# Substitutions in a nanobody against a Bacillales regulatory protein

The target was a regulatory protein from Bacillales, or possibly one domain of it. Its binding site combined strands bearing exposed hydrophobic side chains and a glutamate with helices rich in lysine and arginine.

Target sequence: MTTLKIGHGNIVIAHRVLTIEEAATETVRRIMRKEQDENRLVDGTAGHKTRSLIFMNSGHVVASAIRKKTLIRRLKEKRSGKNKDGNHVDSE

Starting nanobody (VHH) sequence: QVQLVESGGGLVQAGGSLRLSCAASGFTISSSFVYWYRQAPGKEREWVAAILVALGITEYADSVKGRFTISRDNAKNTVYLQMNSLKPEDTAVYYCYVSGDDGYWGQGTQVTVSA

All structures and changes in binding were computed, and none was checked by experiment. Numbering runs sequentially along each chain, without an antibody scheme. Target residues are labelled as such, and all others belong to the nanobody, whose binding loops are CDR1, CDR2 and CDR3. Each variant was made from, and compared with, the best design so far, initially the starting nanobody.

1. The first variant combined F33->M in CDR1 with G103->E in CDR3. F33 had rested against target T19, E21, I31 and F55, while G103 had no stable partner. Predicted binding was essentially unchanged, and neither substitution was kept. M33 retained those contacts except target T19, and E103 did not engage, suggesting that a flexible hydrophobic chain could stand in for the ring at 33.

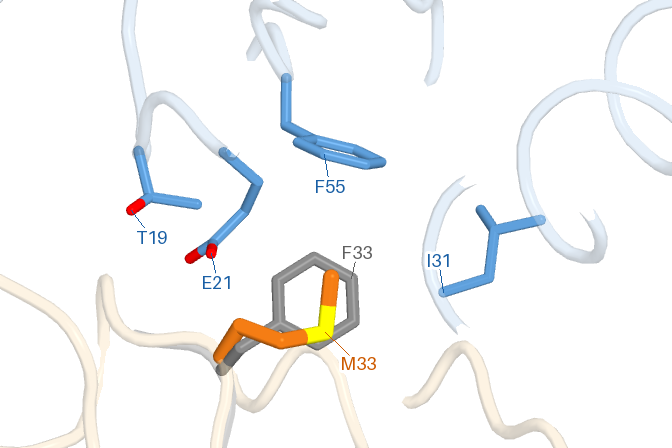
F33->M beside target T19, E21, I31 and F55, with the old side chain gray, the new one orange and target residues blue. The close-ups each come from a single predicted structure, whose polar contacts are dashed; some don't hold up in repeat predictions, and the text doesn't count them.

2. Next came S31->L, L55->I, T58->S and D101->I. S31 and L55 had touched target L18, the T58 backbone had hydrogen-bonded to target K34, and D101 had met target I72 and formed a salt bridge with target K76. Predicted affinity decreased sharply, and the set was discarded. No reliable binding arrangement emerged, so contacts could not identify the cause.

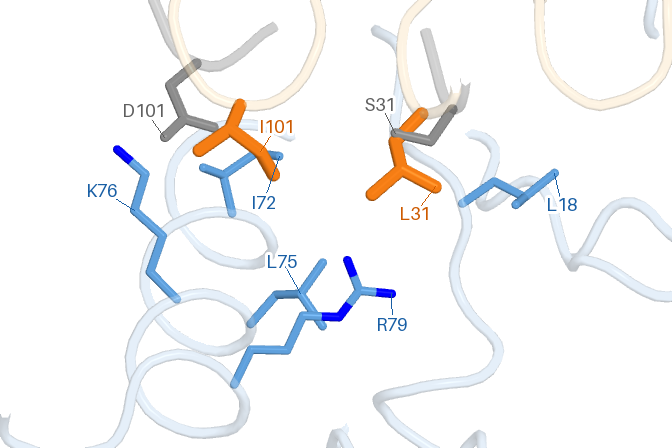
D101->I and S31->L with target L18, I72, L75, K76 and R79.

3. Y35->S and A50->D altered residues near target T27. Y35 had leaned on it while hydrogen-bonding to target E21, and A50 had only grazed it. Predicted binding was greatly reduced, and the variant was dropped. Its placement was uncertain, but serine probably could not span tyrosine's reach, and aspartate may have buried an unpaired charge.

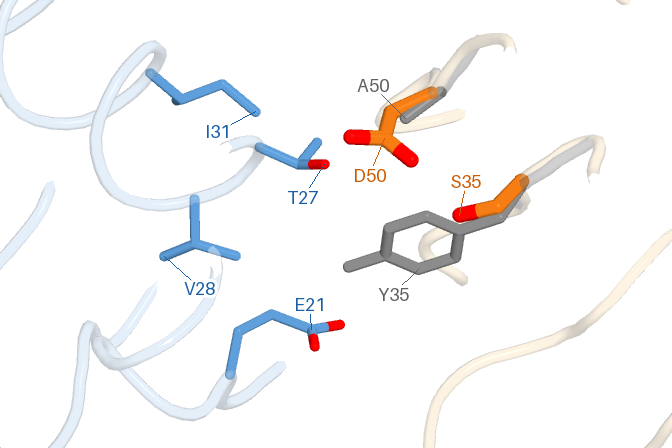
Y35->S and A50->D, overlaid on the earlier design's pose, with target E21, T27, V28 and I31.

4. L52->V shortened a CDR2 residue lying against target F55, and D101->I replaced the aspartate paired with target K76. Predicted affinity stayed about level, so the starting design remained. V52 still reached target F55, whereas I101 merely brushed target K69. The salt bridge from 101 therefore seemed dispensable.

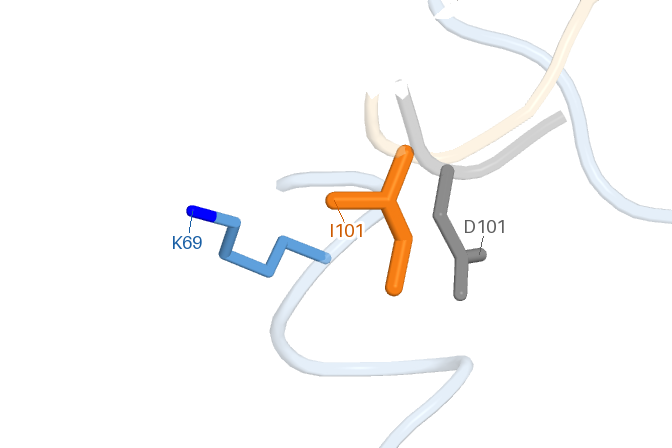
D101->I near target K69, with the old binder overlaid on the new pose.

5. This variant carried S30->Y, S31->G and F33->M in CDR1, plus T58->W in CDR2. S30 had no lasting contact, S31 had touched target L18, F33 had covered target T19, E21, I31 and F55, and the T58 backbone had bonded to target K34. Predicted affinity increased, making this the best design so far. Y30 stayed free, G31 skimmed target L18 and T19, M33 packed as in variant 1, and W58 kept the backbone bond. These contacts did not explain the gain, and no substitution could be credited alone.

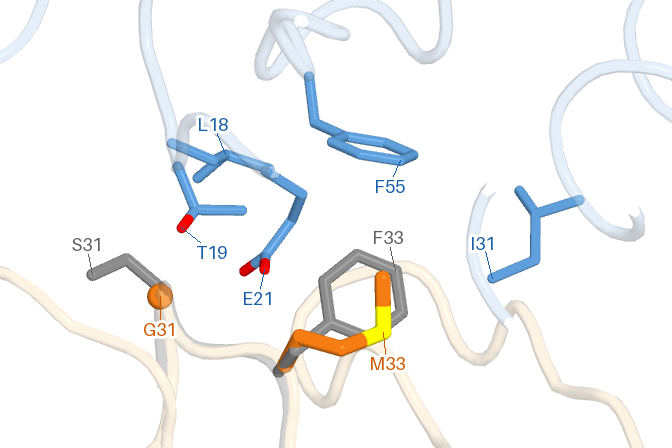
F33->M and S31->G with target L18, T19, E21, I31 and F55.

6. In CDR3, D101->I removed the charge paired with target K76, and G103->E added one at a position without steady contacts. Predicted binding was improved, and both were carried forward. I101 settled against target I72 and K76, while D102 took over the salt bridge. Target K68 paired with E103 and hydrogen-bonded to S99 in place of the G100 backbone. The loop plausibly gained hydrophobic contact while still complementing the basic helix. Each substitution had appeared earlier without net benefit, so their pairing or the new background may have mattered.

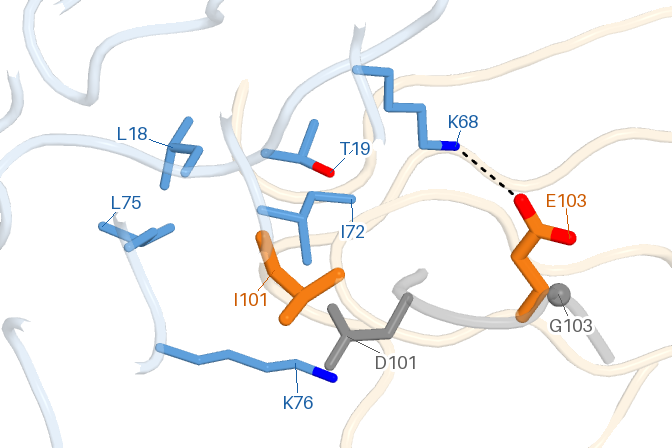
D101->I and G103->E near target K68, I72 and K76, with the old binder overlaid on the new pose.

7. L52->Y was paired with G100->N. L52 had contacted target F55, and the G100 backbone had hydrogen-bonded to target E21. A large decrease in predicted affinity ruled the pair out. Y52 reached target L18 and F55, but A54 and L55 lost target L18, and N100 made only glancing contacts without the backbone bond. The larger ring may have crowded its CDR2 neighbours off the strand.

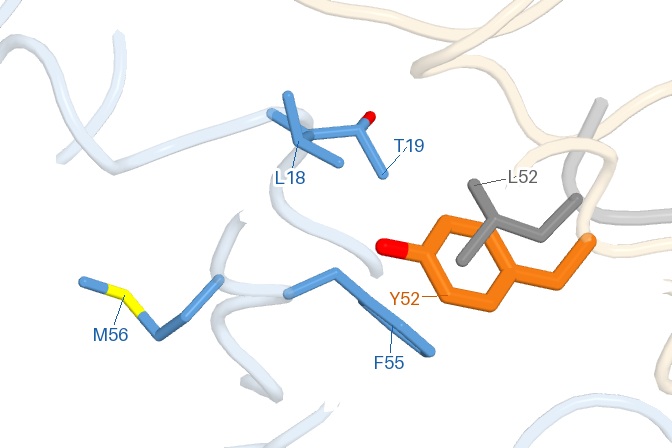
L52->Y with target L18, T19, F55 and M56.

8. I29->L in CDR1 and G56->N in CDR2 changed residues with no persistent target contact. Predicted binding was about the same, and neither was retained. The new side chains also stayed clear of the target, which probably explained their lack of effect.

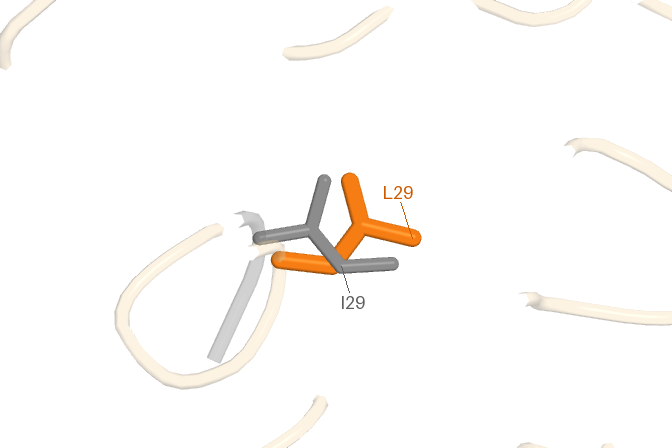
I29->L, with no target residue near enough to draw.

9. V53->I and W58->I both lay in CDR2. V53 had no regular partner, and the W58 backbone had bonded to target K34. Predicted affinity increased, and this became the best design so far. I53 remained unengaged and I58 only grazed target K34, but L55 and I57 now both met target F55, while E59 left target R30. The benefit may have been indirect, with the loop settling more closely over the hydrophobic patch.

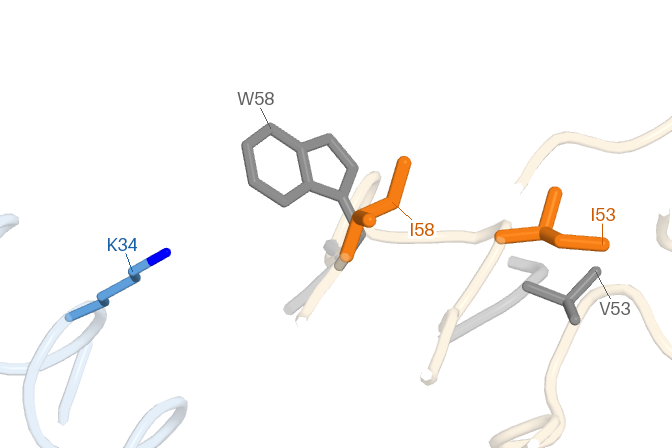
W58->I and V53->I with target K34.

10. M33->N and Y35->R followed. M33 had fitted against target E21, I31 and F55, and Y35 had bonded to target E21 and touched target T27. Predicted binding was strongly reduced, and both were rejected. The complex could not be modelled with confidence. Asparagine likely suited the hydrophobic surface poorly, and arginine, despite the nearby glutamate, may not have reproduced tyrosine's shape.

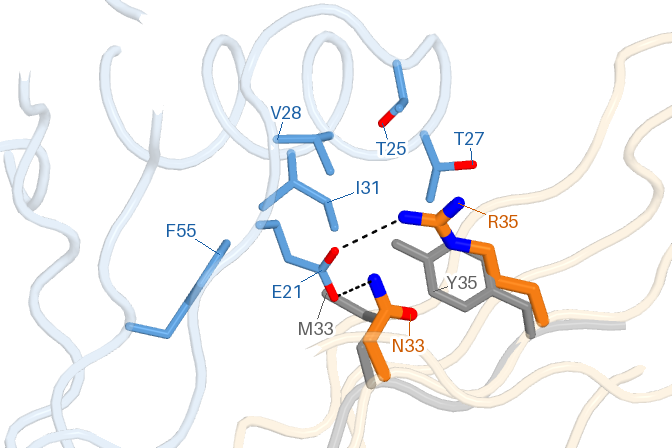
M33->N and Y35->R with target E21, T27, I31 and F55.

11. G31->Y, L52->N, E59->K and G100->L spanned all three loops. G31 had skimmed target L18 and T19, L52 had met target F55, E59 had touched target I31 and paired with target K34, and G100 had bonded to target E21. Predicted affinity decreased steeply, and nothing was kept. There was no dependable structure to inspect, though repulsion between K59 and target K34 and lost hydrophobic contact at 52 were plausible contributors.

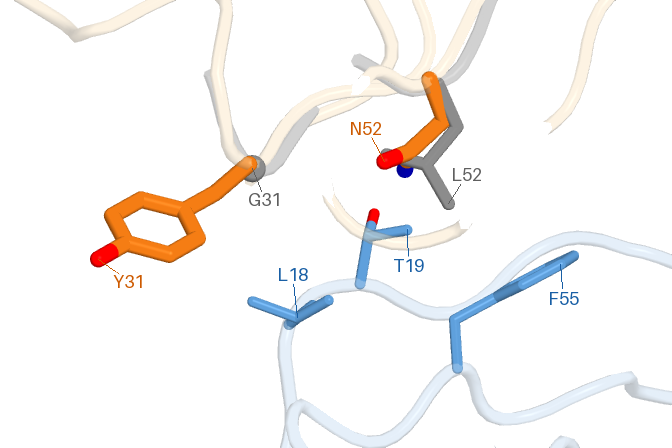
G31->Y and L52->N, overlaid on the earlier design's pose, with target L18, T19 and F55.

12. This variant introduced L52->F, I57->P, I58->F and I101->Y. L52 and I57 had shared target F55, I57 also touching target I31; I58 had grazed target K34, and I101 by then lay against target I20. Predicted binding was greatly reduced, and the variant was set aside. F52 met target L18, T19 and F55, P57 shifted to target E35, F58 regained the backbone bond, and Y101 spread along the helix, hydrogen-bonding to target R79. However, L55 lost target L18 and F55, and G100 lost its bond. As in variant 7, a ring at 52 may have displaced L55, at a cost the new contacts did not repay.

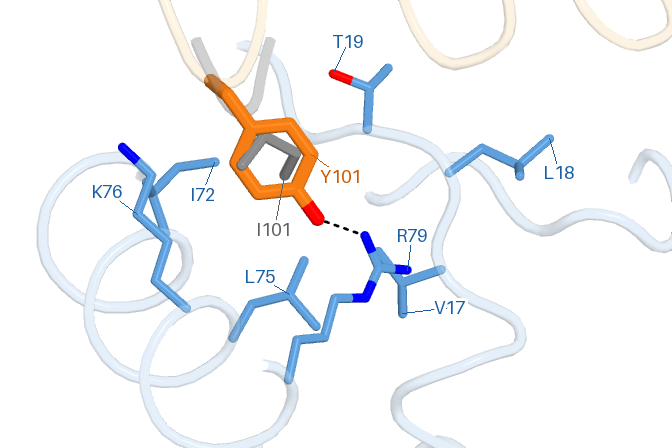
I101->Y with target I72, L75, K76 and R79.

13. G31->L and I58->D came with S99->R and G100->R. G31 and I58 had made only light contacts, whereas S99 had hydrogen-bonded to target E21 and K68, and the G100 backbone to target E21. Predicted affinity decreased markedly, and the set was dropped. No convincing pose was found. The arginines were perhaps too bulky for this polar spot and repelled by target K68.

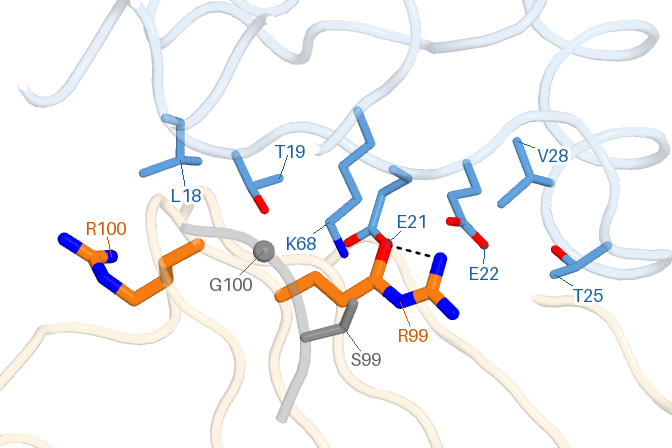
S99->R and G100->R with target T19, E21, E22 and K68.

14. The next substitutions were L52->R, L55->F, G100->D and I101->Y. Both leucines had rested on target F55, L55 also on target L18; G100 had bonded to target E21, and I101 had touched target I20. Predicted binding was severely reduced, and none was adopted. The binding geometry was unresolved. A charge on the hydrophobic patch, or an aspartate beside target E21, could have been responsible.

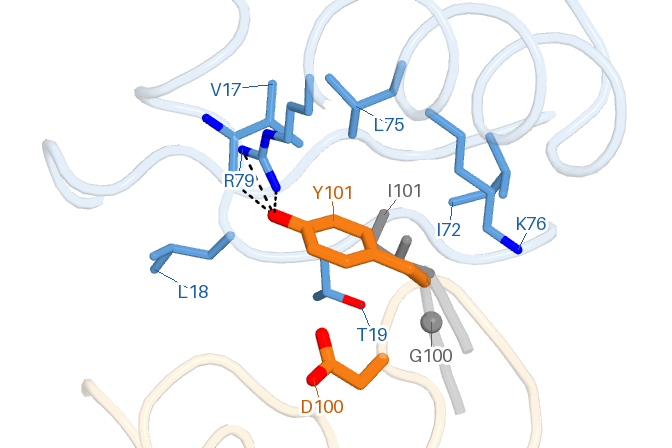
I101->Y and G100->D with target L18, T19, I72, L75, K76 and R79.

15. G31->T added a side chain close to target L18 and T19, and I101->D restored aspartate where isoleucine had met target I20. Predicted affinity decreased, so G31 and I101 stayed. T31 touched target L18 and D101 touched target K76, but D102 lost its salt bridge, and the backbone bonds from Y60 to target R30 and G100 to target E21 disappeared. Those losses may explain the decline, though either substitution could have caused them.

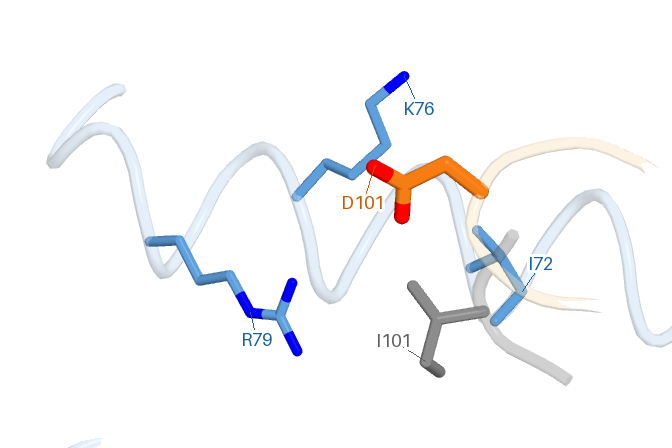
I101->D near target I72, K76 and R79, with the old binder overlaid on the new pose.

16. I29->L accompanied G100->N, I101->L and E103->G. I29 had been unengaged, G100 had bonded to target E21, I101 had contacted target I20, and E103 by then only brushed target K68. Predicted binding was roughly unchanged, and the best design so far stood. L101 lay against target I72 and L75, N100 grazed target T19, and S99 gained a backbone bond to that threonine, possibly offsetting the bond lost at 100. E103 appeared dispensable, and the tolerance of N100 pointed toward Y52 as the problem in variant 7.

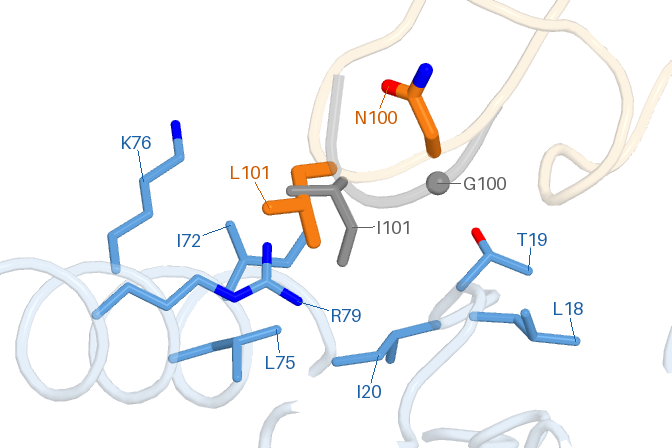
I101->L and G100->N with target T19, I20, I72 and L75.

17. I58->W returned tryptophan to a position grazing target K34, while S99->L replaced the serine bonded to target E21 and K68. Predicted affinity decreased greatly, and the pair was discarded. The nanobody could not be placed reliably. Since earlier designs had accommodated W58, the likelier cause was leucine, which put hydrophobic bulk between charged partners.

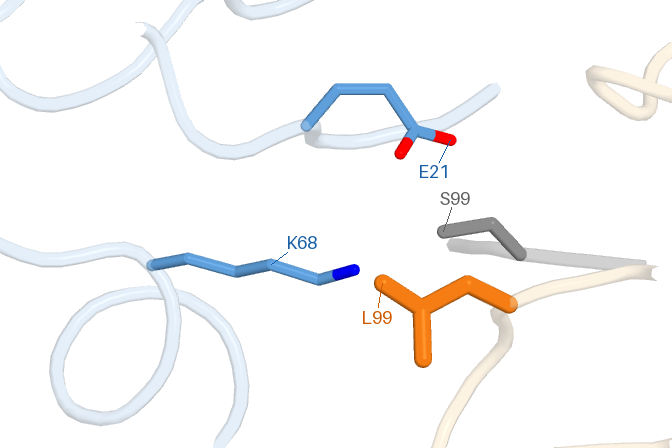
S99->L with target E21 and K68.

18. L55->S and S99->A both trimmed side chains. L55 had covered target L18 and F55, and S99 had linked target E21 and K68. Predicted binding was much reduced, and neither was kept. S55 made no lasting contact, A99 lacked the hydroxyl for serine's bonds, I57 lost target F55, and G100 lost its bond to target E21. Despite some new contacts elsewhere, both the hydrophobic and polar regions seemed to suffer.

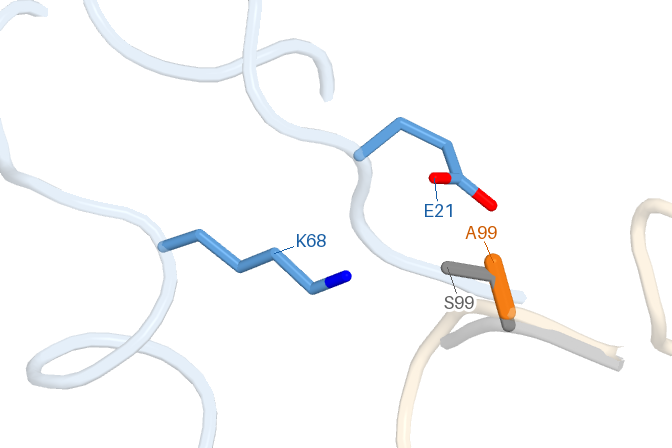
S99->A with target E21 and K68.

19. G31->L and L55->T changed residues around target L18, which G31 had skimmed and L55 had covered along with target F55. Predicted affinity decreased, and the variant was not retained. L31 rested on target L18, but T55 scarcely reached it and lost target F55. Added contact from CDR1 apparently could not replace the longer hydrophobic side chain in CDR2.

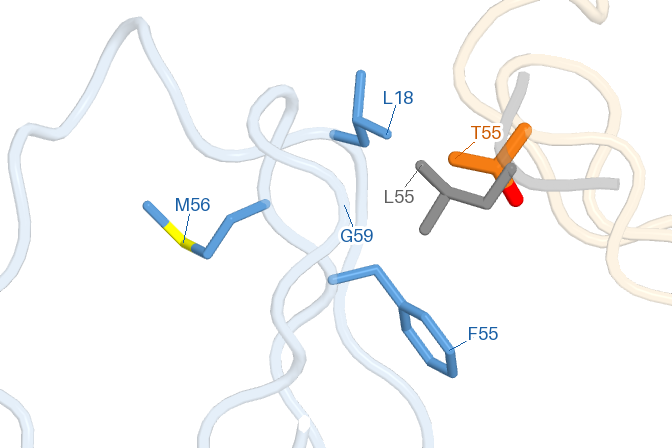
L55->T with target L18, F55, M56 and G59.

The best design overall was variant 9, with this sequence: QVQLVESGGGLVQAGGSLRLSCAASGFTIYGSMVYWYRQAPGKEREWVAAILIALGIIEYADSVKGRFTISRDNAKNTVYLQMNSLKPEDTAVYYCYVSGIDEYWGQGTQVTVSA

It carried S30->Y, S31->G, F33->M, V53->I, T58->I, D101->I and G103->E. Its predicted binding was greatly improved over the start, and its interface was modelled with confidence.

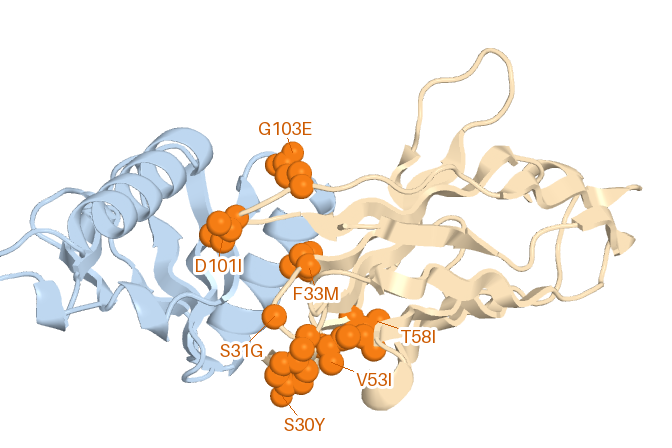
The whole final complex, with the target pale blue, the binder pale orange and side chains that differ from the start as orange spheres.

For this target, the predictions favored moderately sized hydrophobic side chains over target L18, I31 and F55, supplied by M33, L52, A54, L55 and I57. Phenylalanine at 33 and valine at 52 were tolerated. Around target E21 they favored hydrogen bonds from Y35 and the small S99, which also reached target K68. Glycine at 100 added a backbone bond, although asparagine was accommodated in one setting. Along the helices, they favored acidic partners for basic residues: E59 for target K34, framework D62 for target R30, and D102 for target K76, with isoleucine or leucine beside it at 101.

The predictions disfavored variants with aromatic or polar residues at 52, small polar residues at 55, replacements for Y35 or S99, a positive charge at 59, or leucine or charged residues at 100. Because substitutions always came in groups, these preferences remain inferences. Across the variants, keeping the hydrophobic patch covered and target E21 hydrogen-bonded appeared to matter more to predicted binding than adding contacts with larger side chains.